# Editing an antibody Fv against ThiS

The target was the thiamine biosynthesis protein ThiS from *Anaplasma ovis*.

Target sequence: MKDVIDIKINGEKREIPAGSSLQHAVKEYECSAPFAVTVNNVLVTKAQYSEYALRSGDVVDIVYPMQGG

Starting Fv, with each chain numbered sequentially: VH: QVQLQQSGPGLVKPSQTLSLTCAISGDSISNEDDDWNWIRQSPSRGLEWLGRIQYDDKWYNDYALSVKSRITINPDTSKNQFSLQLNSVTPEDTAVYYCARIWIGPILGLDIWGQGTLVTVSS VL: DIQMTQSPSSLSASVGDRVTITCRASQTVKNILAWYQQKPGKAPKLLIYAASNLQSGVPSRFSGSGSGTDFTLTISSLQPEDFATYYCQQLLPPSTFGQGTKVEIK

All structures and changes in binding described here came from computation, not from experiment.

## Round 1: light-chain I32L

The light-chain I32L variant was expected to bind the target less tightly than the starting design. The edit moved a branch point in a hydrophobic CDR-L1 side chain. Neither version could be placed reliably on the target, so no contact explained the loss, and the starting sequence remained the working design.

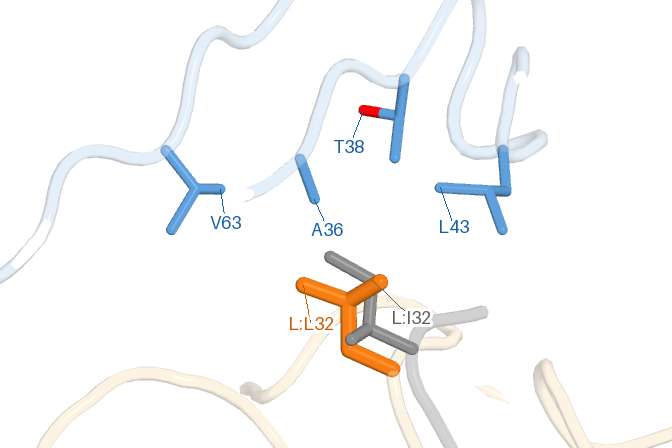
Light-chain I32L is shown near target Thr38 and Leu43, with the old side chain gray, the new one orange and target residues blue. These views use one predicted model apiece and draw its polar contacts as dashes; only those that persist from model to model count as bonds in the text.

## Round 2: heavy-chain I104Y

Upon heavy-chain I104Y, the complex was predicted to form less readily. Tyrosine put a larger, more polar aromatic group into CDR-H3. The binding mode stayed uncertain, leaving the cause unknown, and Ile104 was retained.

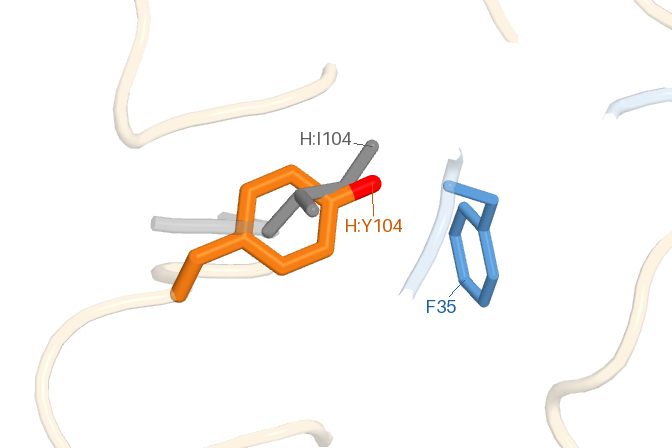
Heavy-chain I104Y is shown with target Phe35.

## Round 3: light-chain N31Q

The light-chain N31Q variant's affinity was estimated to be lower than that of the working design. Glutamine kept the amide of this CDR-L1 residue but extended it by a carbon. There was no dependable structure against which to judge that reach, and the edit was dropped.

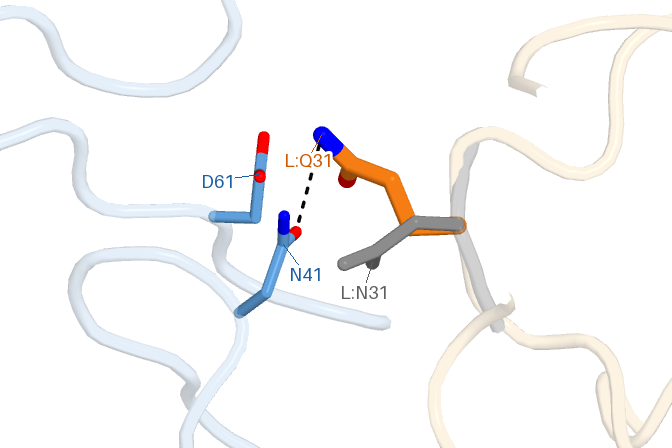
Light-chain N31Q is shown with target Asn41 and Asp61, the old binder laid onto the new pose.

## Round 4: light-chain K30Y

The predicted effect of light-chain K30Y on binding was neutral. Trading a positive charge in CDR-L1 for an aromatic ring left the complex as poorly defined as before, so the tie said little about what the position needed. Lys30 stayed.

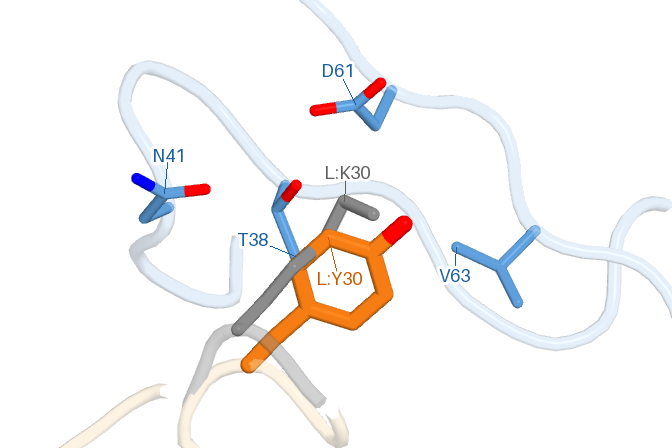
Light-chain K30Y is shown with target Thr38, Asn41, Asp61 and Val63.

## Round 5: heavy-chain D35S + light-chain L91N

The heavy-chain D35S + light-chain L91N variant was expected to bind less tightly than the working design. One edit removed a charge from CDR-H1, and the other made a hydrophobic CDR-L3 position polar. No credible pose emerged, neither edit could be singled out, and both were discarded.

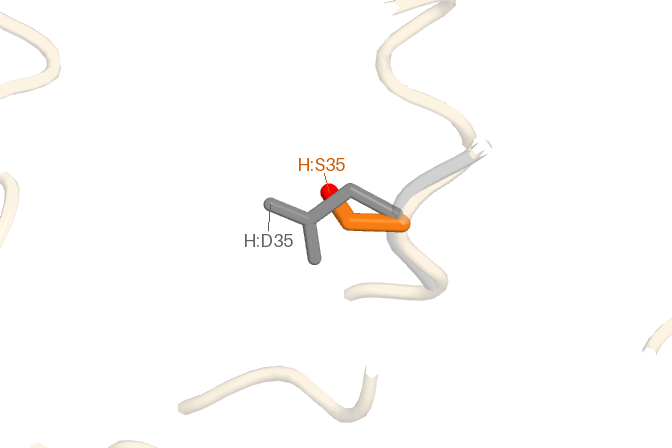
Heavy-chain D35S is shown with the old binder laid onto the new pose and no target residue close enough to draw.

## Round 6: heavy-chain D33I + light-chain A50P

Upon heavy-chain D33I + light-chain A50P, the complex was modelled as forming less readily. Isoleucine replaced an acid in CDR-H1, while proline restricted the CDR-L2 backbone. With the docking still unresolved, contacts offered no explanation, and the pair was not kept.

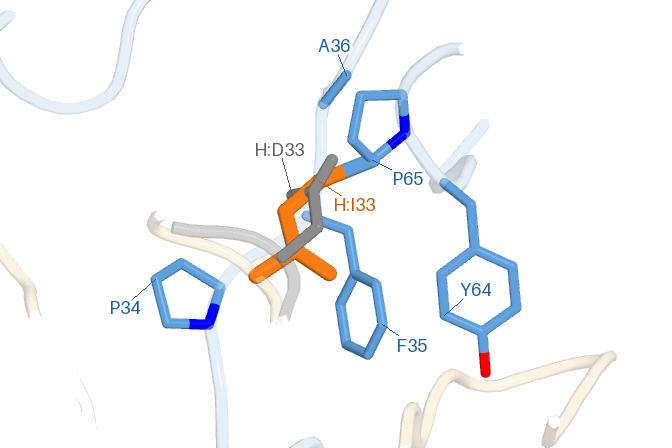
Heavy-chain D33I is shown near target Pro34, Phe35 and Pro65, the old binder laid onto the new pose.

## Round 7: heavy-chain D56Y

The heavy-chain D56Y variant's affinity was estimated to be higher than that of the working design. The Fv now took up a well-defined position, with Tyr56 in CDR-H2 resting against target Ser32, Ala33 and Pro34.

That loop offers small, uncharged side chains and a proline ring. A flat aromatic group can cover such a surface, whereas aspartate is costly to remove from water and would find no opposite charge there. This plausibly helped settle the complex, and D56Y entered the working design.

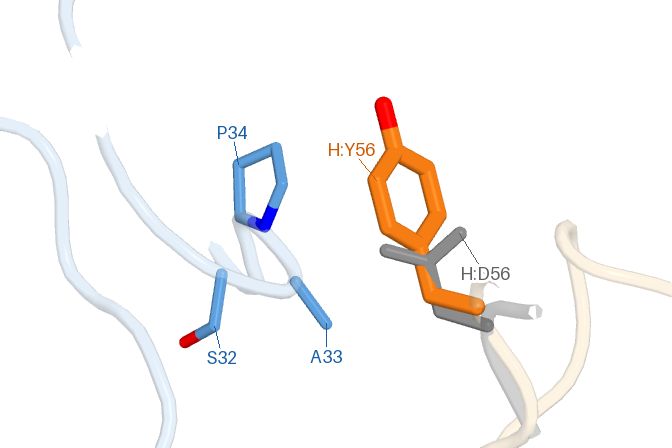
Heavy-chain D56Y is shown with target Ser32, Ala33 and Pro34.

## Round 8: heavy-chain G105E + light-chain K30Q

The predicted effect of heavy-chain G105E + light-chain K30Q on binding was strongly negative. Heavy-chain Gly105, in CDR-H3, had made a backbone-to-backbone hydrogen bond with target Lys46. Light-chain Lys30 had hydrogen-bonded to target Thr38, lain against Thr38 and Asn41, and formed a salt bridge with Asp61.

The variant lost its defined pose. Neutral glutamine cannot sustain a salt bridge, but glutamate may also have disturbed CDR-H3, so the blame could not be divided. Both edits were rejected.

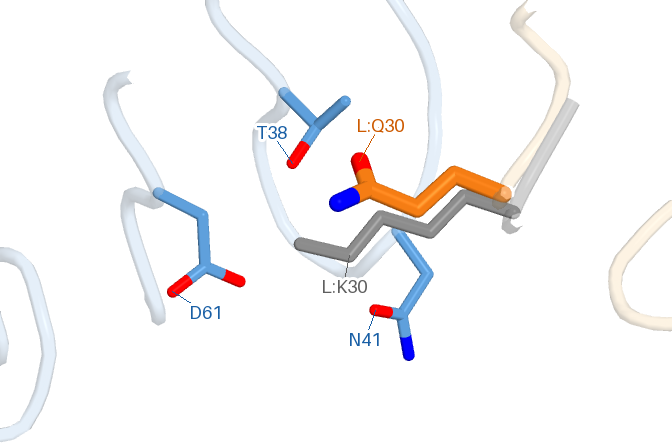
Light-chain K30Q is shown with target Thr38, Asn41 and Asp61, the variant laid onto the earlier design's pose.

## Round 9: heavy-chain I104P + light-chain N31L

The heavy-chain I104P + light-chain N31L variant was expected to bind far less tightly than the working design. Heavy-chain Ile104 had packed against target Phe35. Light-chain Asn31 had touched target Val42 and Leu43 and hydrogen-bonded to the Leu43 backbone.

After the edits, no reliable complex remained. Proline could have reshaped CDR-H3, and leucine's side chain cannot make a hydrogen bond. Either might account for the loss, and neither was carried forward.

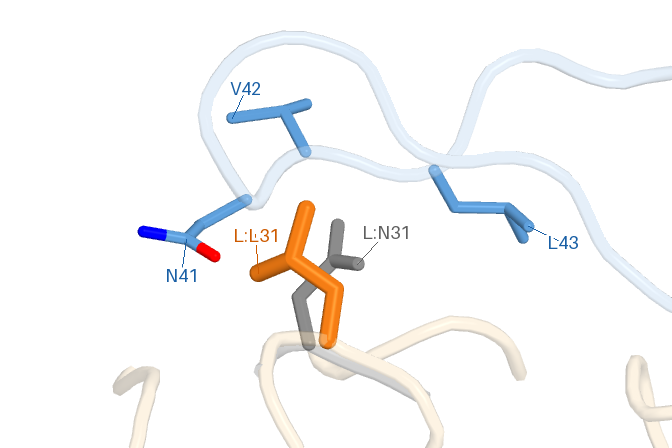
Light-chain N31L is shown with target Asn41, Val42 and Leu43, the variant laid onto the earlier design's pose.

## Round 10: heavy-chain L108D

Upon heavy-chain L108D, the complex was predicted to form much less readily. Leu108 in CDR-H3 had sat against target Phe35 and Leu43, and with aspartate the Fv no longer docked convincingly. Burying a carboxylate against nonpolar side chains strips away its water without supplying a partner, a likely reason for the collapse. Leu108 was retained.

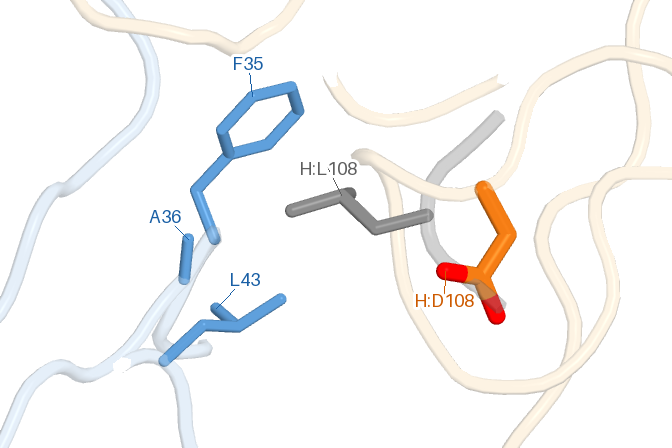
Heavy-chain L108D is shown with target Phe35, Ala36 and Leu43.

## Round 11: heavy-chain P106E + light-chain I32L

The heavy-chain P106E + light-chain I32L variant's affinity was estimated to be higher than that of the working design. Heavy-chain Pro106 had only grazed target Thr45, whereas Glu106 hydrogen-bonded to the backbone of target Ala47. Light-chain Leu32 packed against target Thr38 and Leu43, as isoleucine had.

Elsewhere, heavy-chain Arg52 gained contact with target Pro65, and heavy-chain Asp62 with Met66 and the Gln67 backbone. Heavy-chain Tyr60 lost its packing with target Ser32 and Pro65, and light-chain Asn31 its packing with Leu43.

Both edits were kept. The new hydrogen bond was a plausible contributor, but P106E was not tested alone. I32L had been unfavorable in round 1, though in a design with no settled pose, so that result need not have applied here.

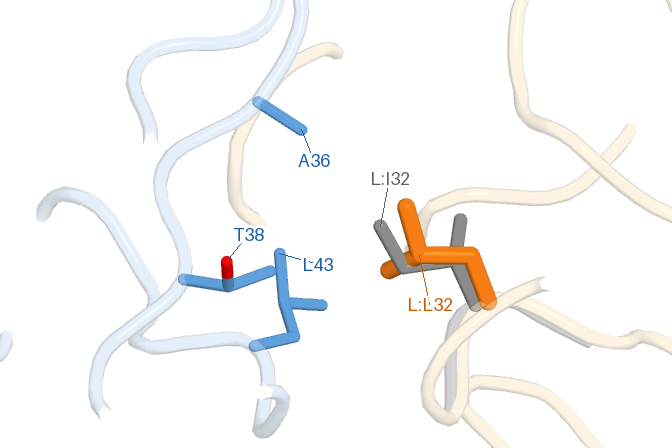
Light-chain I32L is shown with target Ala36, Thr38 and Leu43.

## Round 12: light-chain L91F

The predicted effect of light-chain L91F on binding was neutral. Leu91 had hardly reached target Phe35, and the larger Phe91 packed against it. The ring was accommodated, but added contact did not amount to a clear gain, and the working design was unchanged.

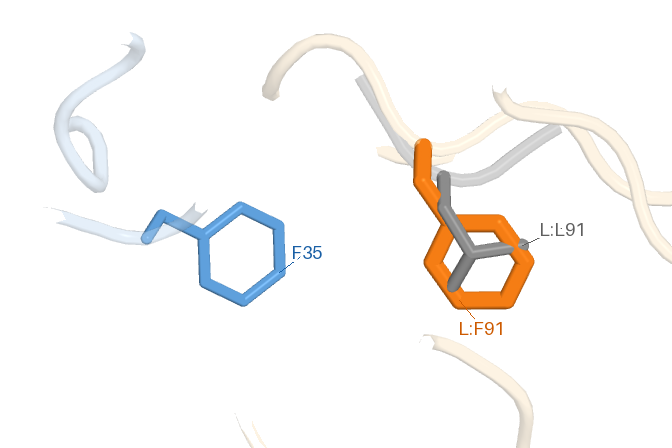
Light-chain L91F is shown with target Phe35.

## Round 13: light-chain K30R

The light-chain K30R variant was expected to bind less tightly than the working design. Arginine preserved the salt bridge to target Asp61 and the packing with Thr38 and Asn41, and also pressed against Asp61. Farther away, heavy-chain Asp62 lost its hydrogen bond to the target Gln67 backbone.

The local contacts did not explain the decline, though the bulkier side chain may have nudged the interface. Keeping the charge was evidently not enough, and Lys30 stayed.

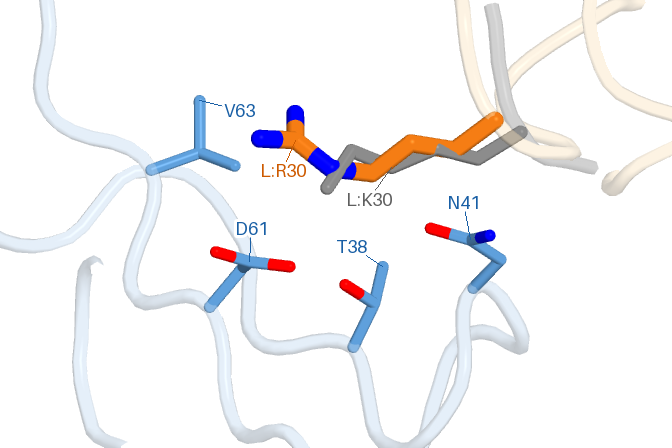
Light-chain K30R is shown with target Thr38, Asn41, Asp61 and Val63.

## Round 14: heavy-chain I29V

Upon heavy-chain I29V, the complex was modelled as forming about as readily as before. Neither side chain at this CDR-H1 position made lasting contact with the target, consistent with a small trim having little effect. The edit was not adopted.

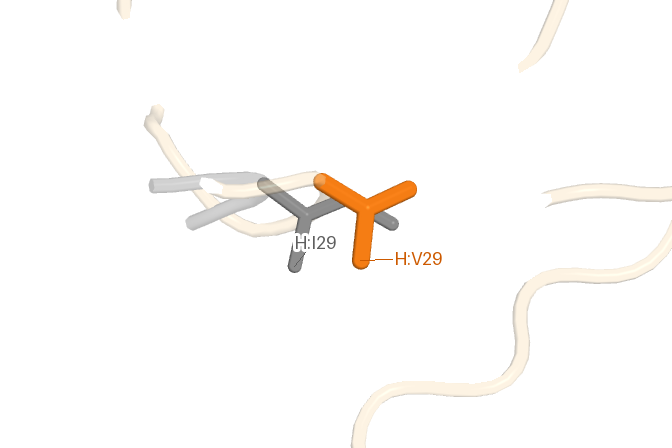
Heavy-chain I29V is shown with no target residue close enough to draw.

## Round 15: heavy-chain G105L + light-chain L91F

The heavy-chain G105L + light-chain L91F variant's affinity was estimated to be higher than that of the working design. Heavy-chain Leu105 kept glycine's backbone hydrogen bond to target Lys46, added one to Ala47, and packed against both helical residues. Light-chain Phe91 again met target Phe35.

Heavy-chain Asp35 and Tyr60 gained packing with target Phe35 and Pro65, respectively. Contacts were lost between heavy-chain Arg52 and target Pro65, heavy-chain Asp62 and the target Gln67 backbone, and light-chain Leu92 and target Val63.

Because L91F alone had been neutral in the same working design, the gain pointed to G105L, at least alongside Phe91. Leucine probably helped by covering alanine and the hydrocarbon part of lysine, which glycine could not do. Both edits were carried forward.

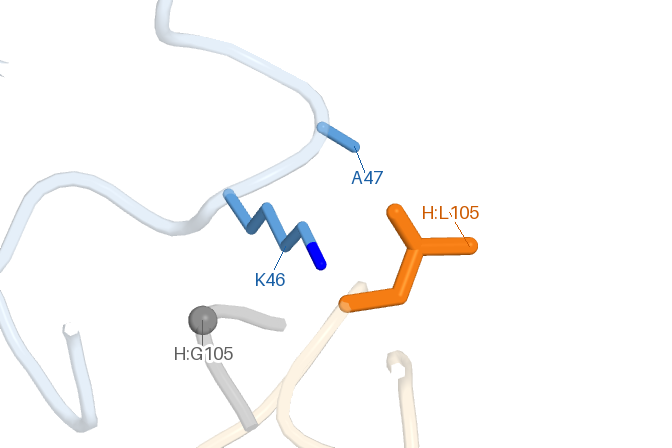
Heavy-chain G105L is shown with target Lys46 and Ala47, the old binder laid onto the new pose.

## Round 16: heavy-chain Y60I + light-chain P93I

The predicted effect of heavy-chain Y60I + light-chain P93I on binding was strongly negative. Heavy-chain Tyr60 in CDR-H2 had spanned target Ser32, Ala33 and Pro65, whereas isoleucine merely brushed Ala33. In CDR-L3, Pro93 had rested on target Val63, but Ile93 contacted Phe35, Pro65 and Met66 instead.

Heavy-chain Leu105 and Glu106 picked up contacts, while heavy-chain Asp35 lost target Phe35 and heavy-chain Asp62 lost Pro65 and the Met66 backbone. The new contacts apparently could not offset the loss of tyrosine's broad ring, proline's rigidity, or both. The pair was discarded.

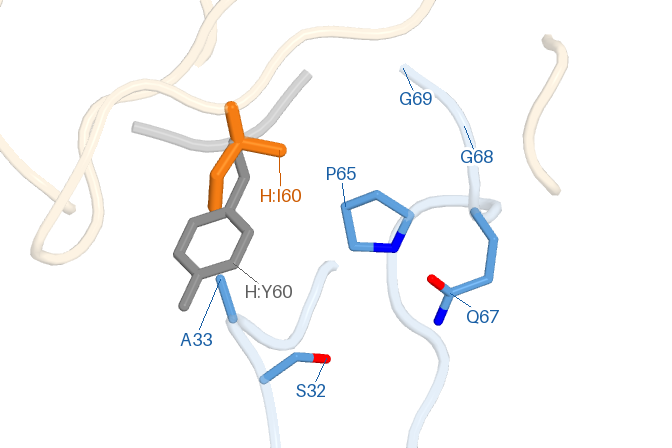
Heavy-chain Y60I is shown with target Ser32, Ala33, Pro65 and Gln67 through Gly69.

## Round 17: heavy-chain D33N + W103Y

The heavy-chain D33N + W103Y variant was expected to bind more tightly than the working design. In CDR-H1, the salt bridge from Asp33 to target Lys46 became a hydrogen bond from Asn33. In CDR-H3, neither Trp103 nor Tyr103 steadily touched the target.

These contacts did not clearly explain the gain. A neutral amide may have cost less to desolvate, or the smaller ring may have suited the loop. The edits were kept together, with credit unassigned.

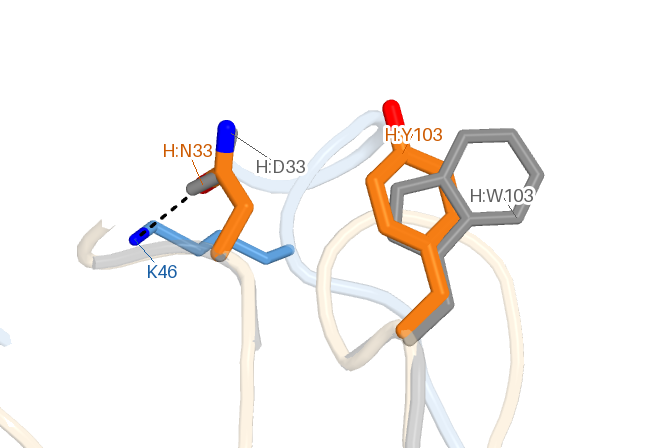
Heavy-chain D33N + W103Y is shown with target Lys46.

## Round 18: heavy-chain R52K + L105F

Upon heavy-chain R52K + L105F, the complex was predicted to form far less readily. Arg52 in CDR-H2 had packed against target Phe35, whereas Lys52 touched Met66 and hydrogen-bonded to the Pro65 backbone. Phe105 kept contact with target Lys46 but gave up Ala47 for Pro34 and Phe35.

The pose shifted, and heavy-chain Glu32 and Asn33 lost their hydrogen bonds to target Lys46, while heavy-chain Asp35 left target Phe35. Either the larger ring or the loss of arginine's packing could have displaced the Fv. Neither edit was kept.

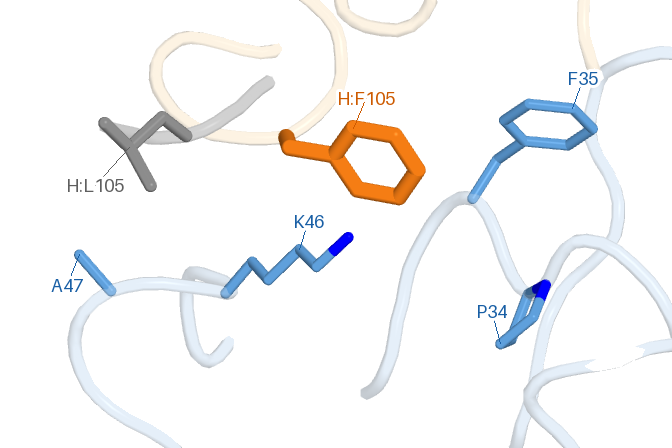
Heavy-chain L105F is shown with target Pro34, Phe35, Lys46 and Ala47.

## The final design

The best design was the one from round 17, carrying heavy-chain D33N + D56Y + W103Y + G105L + P106E and light-chain I32L + L91F. It had a confidently modelled interface and was predicted to bind far better than the start.

Final sequence: VH: QVQLQQSGPGLVKPSQTLSLTCAISGDSISNENDDWNWIRQSPSRGLEWLGRIQYYDKWYNDYALSVKSRITINPDTSKNQFSLQLNSVTPEDTAVYYCARIYILEILGLDIWGQGTLVTVSS VL: DIQMTQSPSSLSASVGDRVTITCRASQTVKNLLAWYQQKPGKAPKLLIYAASNLQSGVPSRFSGSGSGTDFTLTISSLQPEDFATYYCQQFLPPSTFGQGTKVEIK

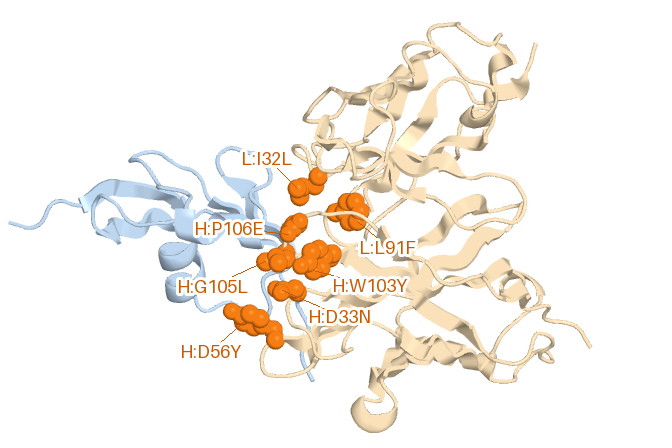
The whole final complex is shown with the target pale blue, the binder pale orange and side chains that differ from the start as orange spheres.

## What ThiS wants from a binder

The predictions favored largely nonpolar packing around target Phe35, supplied by heavy-chain Ile102, Ile104 and Leu108 and light-chain Phe91, with heavy-chain Asp35 and Arg52 alongside. Heavy-chain Leu108 and light-chain Leu32 and Ala50 also covered target Leu43. Aromatic rings at heavy-chain 56 and 60 suited the target's Ser32 to Pro34 loop, while heavy-chain Trp59 and Asn61 made backbone hydrogen bonds to its C-terminal tail.

At target Lys46 and Ala47, the models favored leucine at heavy-chain 105, with intact backbone hydrogen bonds and a polar partner at heavy-chain 33. On the light chain, they favored Lys30 opposite target Asp61 and Asn31 beside the Leu43 backbone.

The clearest things to avoid were an acid at heavy-chain 108 and, less severely, arginine at light-chain 30. Paired edits that disturbed heavy-chain Arg52, Tyr60 or Ile104, or light-chain Lys30, Asn31 or Pro93, were also strongly disfavored, as were pairs placing glutamate or phenylalanine at heavy-chain 105, although the individual culprits remained unresolved.